User: The target is a bacterial IrrE N-terminal-like domain-containing protein.

Target sequence: MNELKTKDALSSNQQIDEQKINEIVRKLERINLKFDNRIKGYGFSDPEEREIILNLKRHKGDINELLNTFWHEALHIIGYDEDETIKIASQIEKIPYARELAMKMIIKALIKKLSPGSEVYKLKNSNS

Starting minibinder: SARSRLLRELRRELLELARLVAASPMSKSRKRALSALVAPMMEYLAGGDDGFARALRAFRRDLEEMEEEEDDDDDDDDDDDDDRRRRRRRRRR

Structure prediction before any mutation:
């Protein structure tokens, strides 16, 4: 076995394509994505609760860091160990399709949180 | 074409998010944090046409106005229901 990381980095079955990304995203469909600026660090995951928490403020508008954090926590939810998570997240975050799907999940979670139907806004201004 | 559909959906959803950030009652600190993330996503999606550039410009204007009115509000917490759960902390960095 003389190839450096042929089976991990170079081969096409180690290349992360759209089909693989779709498989990963399907495993994330039921995650509970939340936002809390008080957590230490950039993100947090709880695989038992299938929950991801992102510290949006800590990212200071750096979308690349936010997407990397999202994928890092998402891969922990799926069951990858820390070393694999770091490696795969750094690959996935650079793929335009994956970035777009991660943005979609984040945007939808924010819309849900901010929508008038949320608990915070269910009070309905009693006048309308 | 599937990707084109995804990008169109993203622009539509991001515009909805931008409207919510501008209209929802939240602290200035929280608007600032959300605005700082929405704007780069709009820029990433700026391969679209005039409509998206206009939405980004409007969003920037709201951010500027918010900055001009500045009082330091305390940061709002935007955690909603994490109350008694054991947490396994996993931080990047």
């Amino acid at each position: 076995m003389n190839e450096l990381k042929t089976k991990d980095a170079l081969s096409s079955n180690q290349q992360i394509d759209e089909q693989k990304i779709n498989e990963i995203v399907r495993k994330l469909e039921r995650i509970n994505l939340k936002f809390d600026n008080r957590i230490k660090g950039y993100g947090f995951s709880d695989p038992e609760e299938r929950e991801i928490i992102l510290n949006l403020k800590r990212h200071k508008g750096d979308i690349n860091e936010l997407l990397n954090t999202f994928w890092h926590e998402a891969l922990h939810i799926i069951g990858y160990d820390e070393d694999e998570t770091i490696k795969i997240a750094s690959q996935i975050e650079k793929i335009p399709y994956a970035r777009e799907l991660a943005m979609k999940m984040i945007i939808k979670a924010l819309i849900k949180k901010l929508s008038p139907g949320s608990e915070v806004y269910k009070l309905k201004n009693s006048n309308s | 074409s599937a990707r084109s559909r995804l990008l169109r959906e993203l622009r539509r959803e991001l515009l909805e998010l931008a409207r919510l950030v501008a209209a929802s009652p939240m602290s200035k600190s929280r608007k600032r944090a959300l605005s700082a993330l929405v704007a780069p996503m709009m820029e990433y999606l700026a391969g679209g046409d005039d409509g998206f550039a206009r939405a980004l410009r409007a969003f920037r204007r709201d951010l500027e106005e918010m900055e001009e009115e500045e009082d330091d509000d305390d940061d709002d917490d935007d955690d909603d229901d994490d109350d008694r759960r054991r947490r396994r902390r996993r931080r990047r960095r």

Every structure and outcome here is computed by structure prediction, with nothing measured in a lab.

What does P25V/R90E do to the binder?

Model: It ranks about the same, so the starting design stays. Loop position 25 has no steady target contact either way. In the binder's tail, R90 rests against the target's H76, while E90 only grazes the target's K40, suggesting that the H76 contact is dispensable.

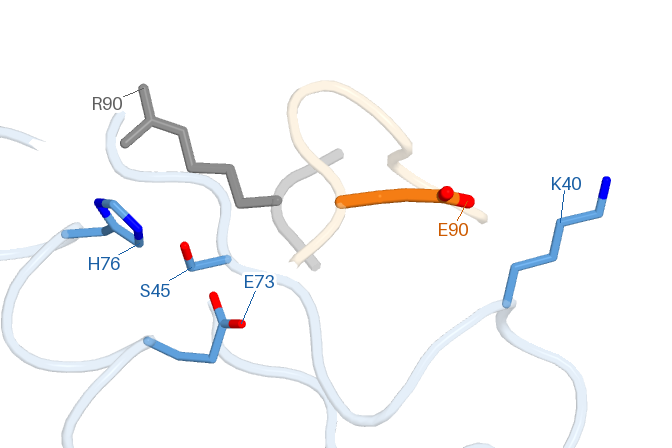
R90E with target K40, S45, E73 and H76; close-ups show old side chains in gray, new ones in orange and target residues in blue. Dashes in these pictures mark polar contacts in a single prediction; the discussion ignores those that don't recur across predictions.

User: And D77L/R90S?

Model: The ranking hardly changes. D77L removes a negative charge near the target's D36, but neither new residue holds a contact, and binder R89 leaves target F44 as the pose moves. These tail contacts seem to count for little.

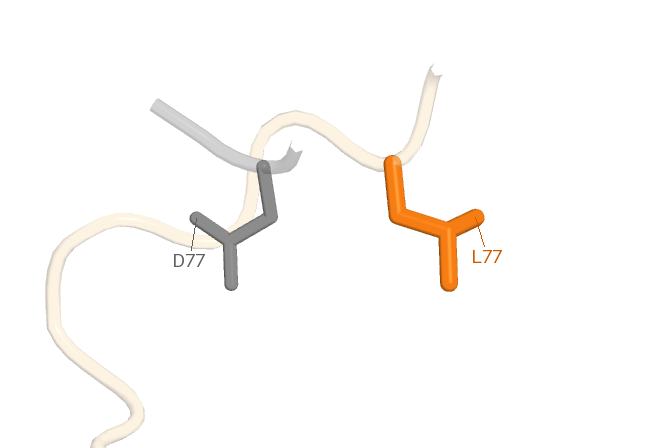
D77L, with the old binder laid onto the new pose and no target residue near enough to draw.

User: What about L17P/A36K?

Model: This variant ranks far lower, with no reliable pose. The binder's L17, in helix 1, nestles against target I107, L110 and I111, whereas A36, in helix 2, only brushes target G61. Proline removes much of that hydrophobic surface and disrupts helices, making it the likelier cause, though the lysine is not tested separately.

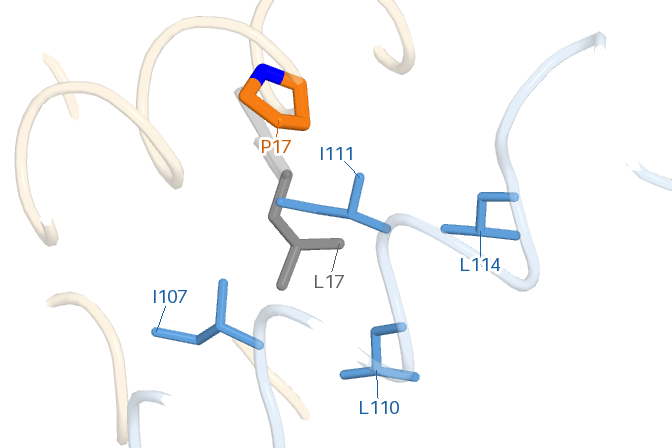
L17P laid onto the earlier design's pose, with target I107, L110, I111 and L114.

User: How does R3W/E13D fare?

Model: It ranks level with the start and is not kept. In helix 1, R3 forms a salt bridge with target E100; W3 hydrogen-bonds to that residue and lies against target P96 and Y97. D13 replaces packing against target K108 with salt bridges to K104 and K108, and touches I111. Binder L34 and Y44 lose their contacts with target L110 and E100 respectively, so gains and losses may cancel.

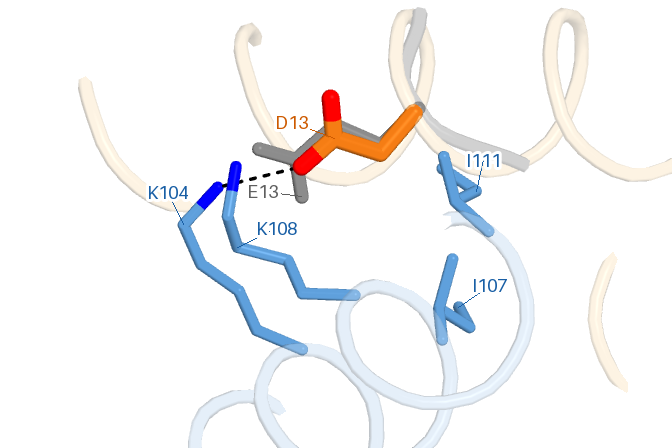
E13D with target K104, I107, K108 and I111.

User: What happens with L6A/L20G?

Model: It ranks much lower. In helix 1, L6 covers target Y97, E100 and L101, and L20 covers I111 and L114. A6 has no steady contact, G20 makes only a backbone hydrogen bond to target Y121, and binder L7, E9 and L10 lose contacts too. Stripping hydrophobic bulk from both ends probably unseats the helix.

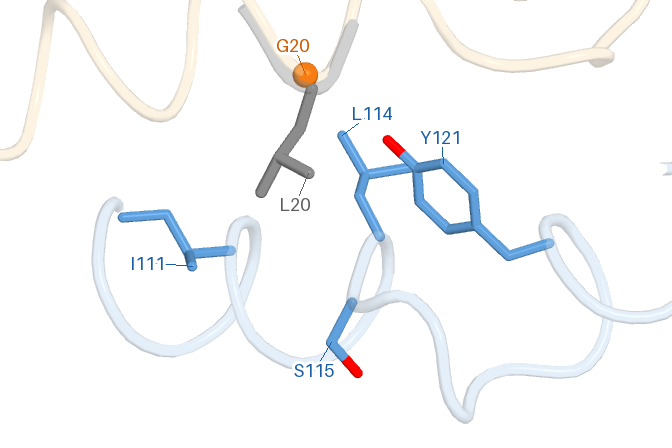
L20G with target I111, L114, S115 and Y121.

User: And E16Q/L56N?

Model: This ranks higher and becomes the best design so far. Q16 sits against target I111 just as E16 does, without the charge, and position 56, in binder helix 3, has no steady contact before or after. The binder repositions and sheds some packing elsewhere, so the contacts do not explain the gain.

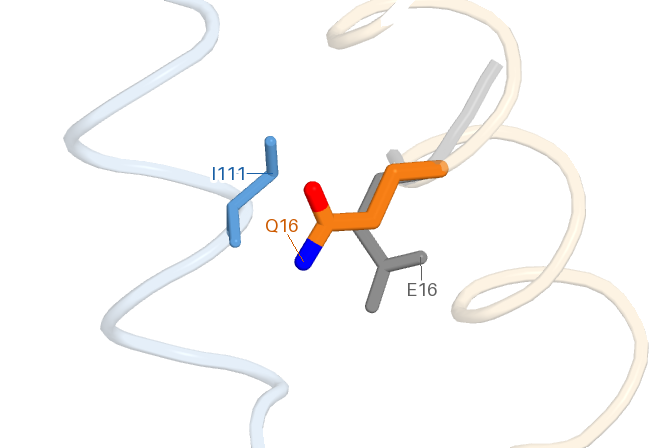
E16Q beside target I111.

User: Building on that, what does L10I/E13D do?

Model: It ranks lower. L10 touches target E100, M103 and K104, but I10 misses M103. D13 gains a salt bridge to target K108 where E13 makes only glancing contacts. Since E13D also appears in a neutral variant, suspicion falls on isoleucine, whose branching near the backbone may suit this spot less well.

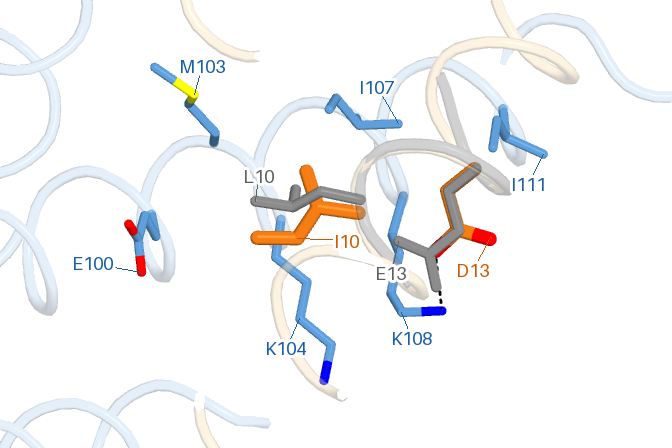
L10I/E13D with target E100, M103, K104, I107, K108 and I111.

User: What about L37I/M66A?

Model: The variant ranks below the best design so far. In helix 2, I37 keeps the leucine's contacts with target L56 and L66 and adds I63. Position 66, in binder helix 3, has no steady contact either way. These contacts leave the drop unexplained, though either mutation could disturb the binder's own packing.

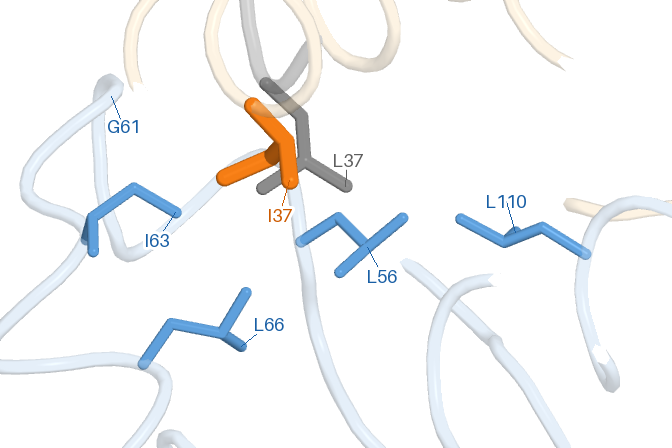
L37I with target L56, G61, I63, L66 and L110.

User: How about E13Q/M26Y?

Model: That ranks lower. Q13, like E13, only skims target K104, I107 and I111. In the binder's loop, Y26 keeps methionine's contact with target L114 and adds V120, while binder A23 and P25 reach target Y121. The added contact does not pay off; losing a negative charge near the target's lysines is one possible reason.

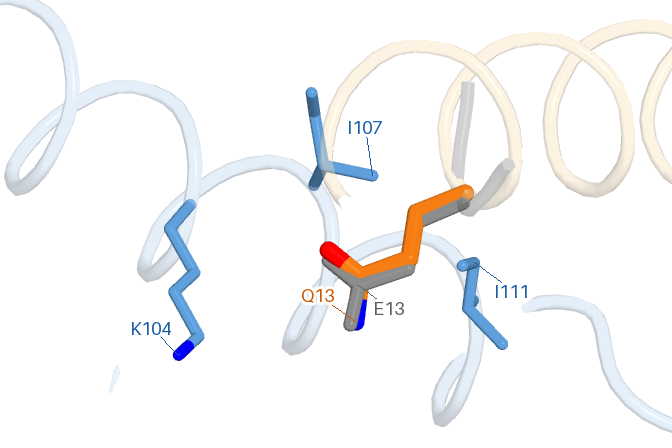
E13Q with target K104, I107 and I111.

User: And D79H/D83E?

Model: It ranks lower. In the tail, D79 forms a salt bridge with target R38 that H79 loses, while E83 just brushes target K40 where D83 has no steady contact. The lost charge pair may be responsible, although the overall pose also moves.

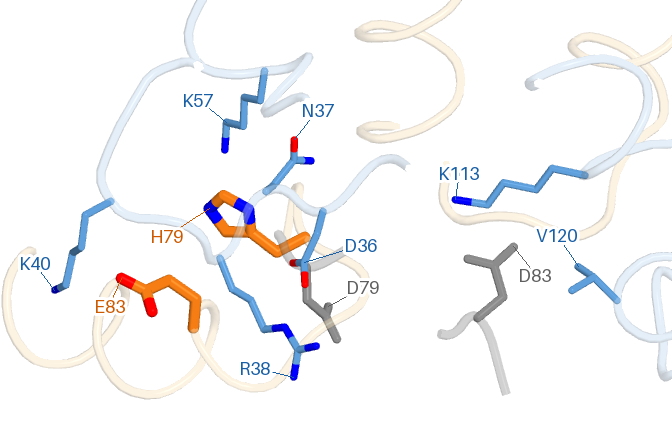
D79H/D83E with target D36, N37, R38, K40, K57, K113 and V120.

User: What does R3M/L14A do?

Model: It ranks far lower. M3 touches target P96 and Y97 but gives up the salt bridge to E100, which binder L7 and Y44 also leave. In the middle of helix 1, A14 scarcely reaches target I107, which L14 leans on. Either loss could matter; the tryptophan tolerated earlier at position 3 keeps a hydrogen bond to E100, unlike methionine.

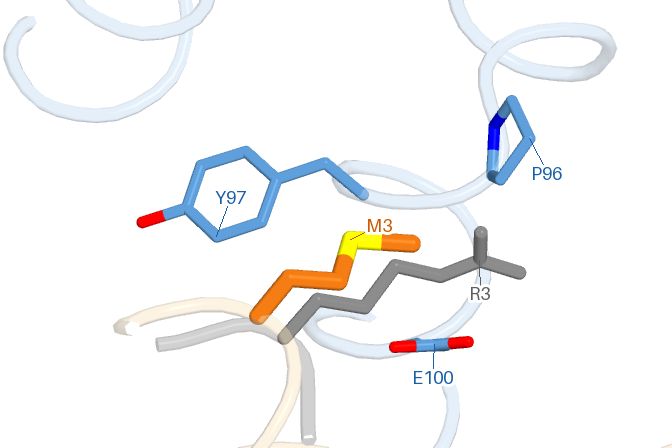
R3M with target P96, Y97 and E100.

User: What about L6K/P25D?

Model: This one ranks lower. K6 loses the leucine's hold on target Y97, E100, L101 and K104, and binder L7 and L10 lose packing too. Position 25 still has no steady contact. As with alanine, the likely problem is removing leucine from a partly hydrophobic patch, here with a positive charge added near target K104.

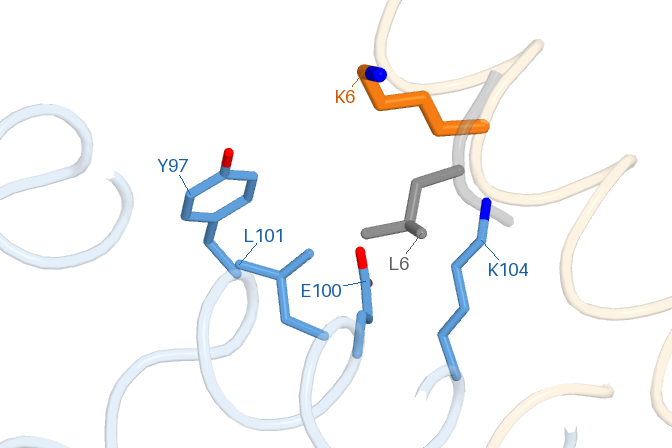
L6K with target Y97, E100, L101 and K104.

User: And M41F/R57Q?

Model: It ranks much lower. In helix 2, F41 meets the same target residues as M41: I63, M103 and I107. Position 57, in binder helix 3, has no steady contact with either side chain. The pose changes, but these contacts do not account for the fall.

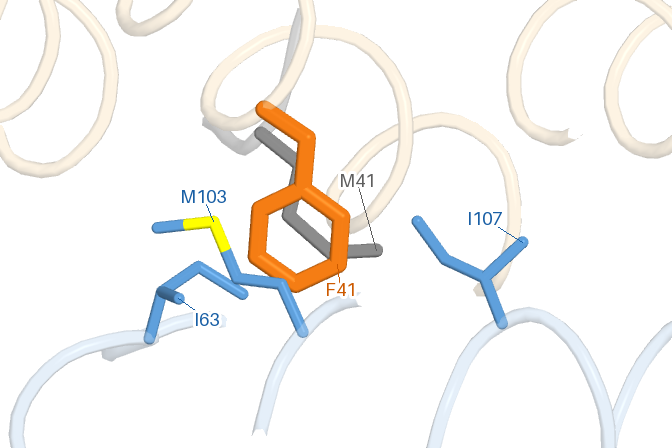
M41F with target I63, M103 and I107.

User: How does P40T/M41F compare?

Model: It ranks higher and is now the best design so far. T40 touches target I63 as P40 does, while F41 extends across I63, M103 and I107 to I106. Binder L45 gains target M103 and Y44 hydrogen-bonds to target R99, though L37 loses its packing. Removing proline may let helix 2 settle so that the ring fits this hydrophobic patch. Given the previous variant, phenylalanine alone cannot take the credit.

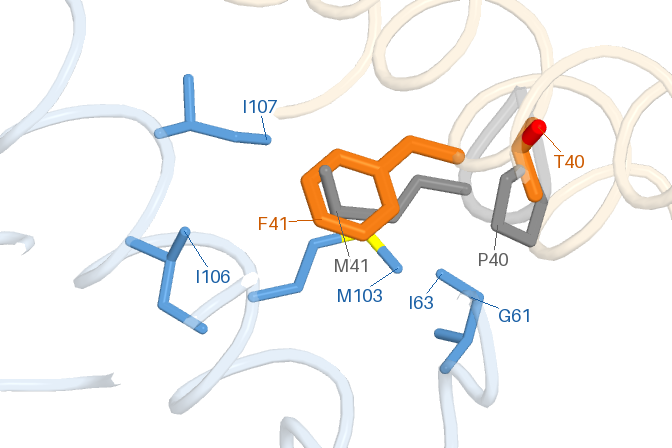
P40T/M41F with target G61, I63, M103, I106 and I107.

User: From there, what does F41V/R88K do?

Model: It ranks lower. V41 makes only faint contact with target I63, M103 and I107 and misses I106, while binder L45 leaves M103. In the tail, K88 loses a marginal contact with target K40. Valine is probably too small for the space phenylalanine fills.

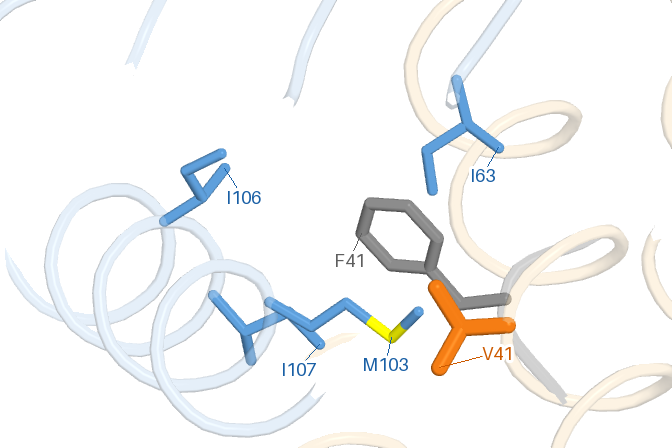
F41V with target I63, M103, I106 and I107.

User: And T40W/F41Y?

Model: The variant ranks far lower. W40 still touches target I63, but Y41 loses I106 while keeping the rest of the patch. Binder Y44 loses its hydrogen bond to target R99, and binder N56 loses one to the backbone of target G61. The bulky tryptophan, a hydroxyl in hydrophobic surroundings, or both may displace the binder.

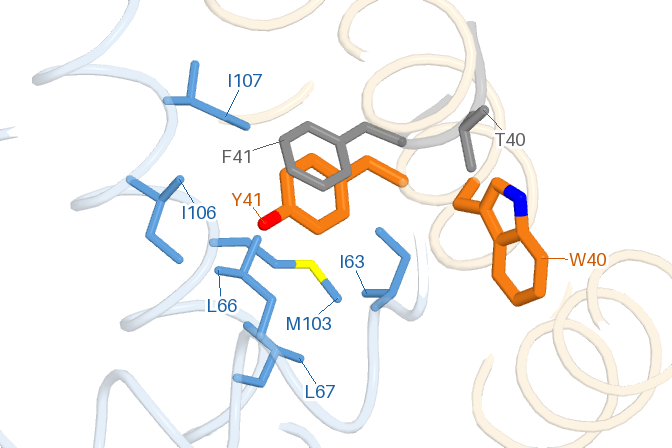
T40W/F41Y with target I63, L66, L67, M103, I106 and I107.

User: What about V21I/E68D?

Model: It ranks about the same and is not carried forward. At position 21 in helix 1, either side chain just grazes target L114. In the loop after helix 3, D68 turns a faint contact with target K57 into a salt bridge, apparently to little effect.

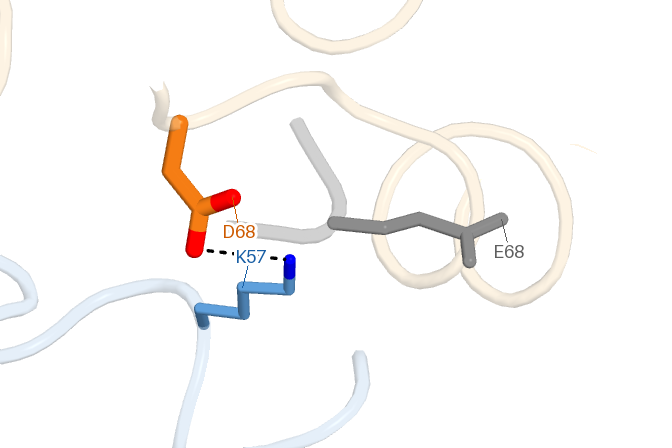
E68D near target K57, with the old binder laid onto the new pose.

User: Which design is best overall, and what does this target want from a binder?

Model: The best carries E16Q/P40T/M41F/L56N. It ranks higher than the start and has a confidently predicted interface.

Final sequence: SARSRLLRELRRELLQLARLVAASPMSKSRKRALSALVATFMEYLAGGDDGFARANRAFRRDLEEMEEEEDDDDDDDDDDDDDRRRRRRRRRR

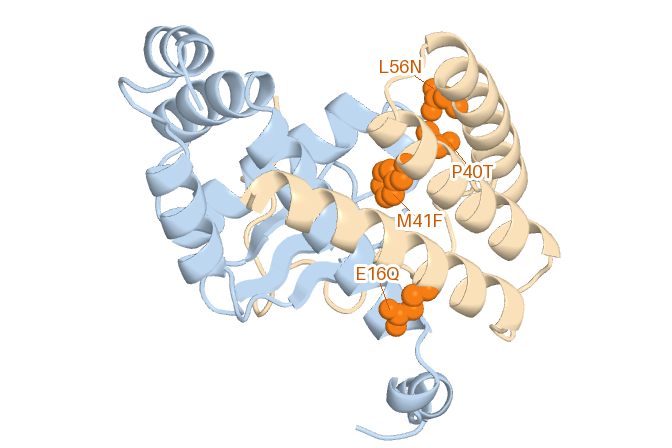
The whole final complex, with the target pale blue, the binder pale orange and side chains that differ from the start as orange spheres.

The predictions favor a leucine-rich face on binder helix 1, with L6, L7, L10, L14, L17 and L20 running along the target from Y97 to L114. Charged partners flank it: binder R3 pairs with target E100, and binder E9 and E13 with target K104.

On helix 2, they favor phenylalanine at 41 together with threonine at 40, covering target I63, M103, I106 and I107, with binder Y44 hydrogen-bonding to target N64 and R99. Helix 3 adds binder F52 and F59 against target I63, binder N56 at the backbone of target G61, and binder L63 against target L56, K57 and K60. The charged tail contributes no steady contact in the final model.

Because mutations come in pairs, individual causes remain inferences. Still, the predictions argue against shrinking the helix 1 leucines or replacing them with proline or lysine, against valine at 41, and against tryptophan at 40 combined with tyrosine at 41. Well-fitted hydrophobic side chains appear to matter more for predicted binding than extra salt bridges at the edges.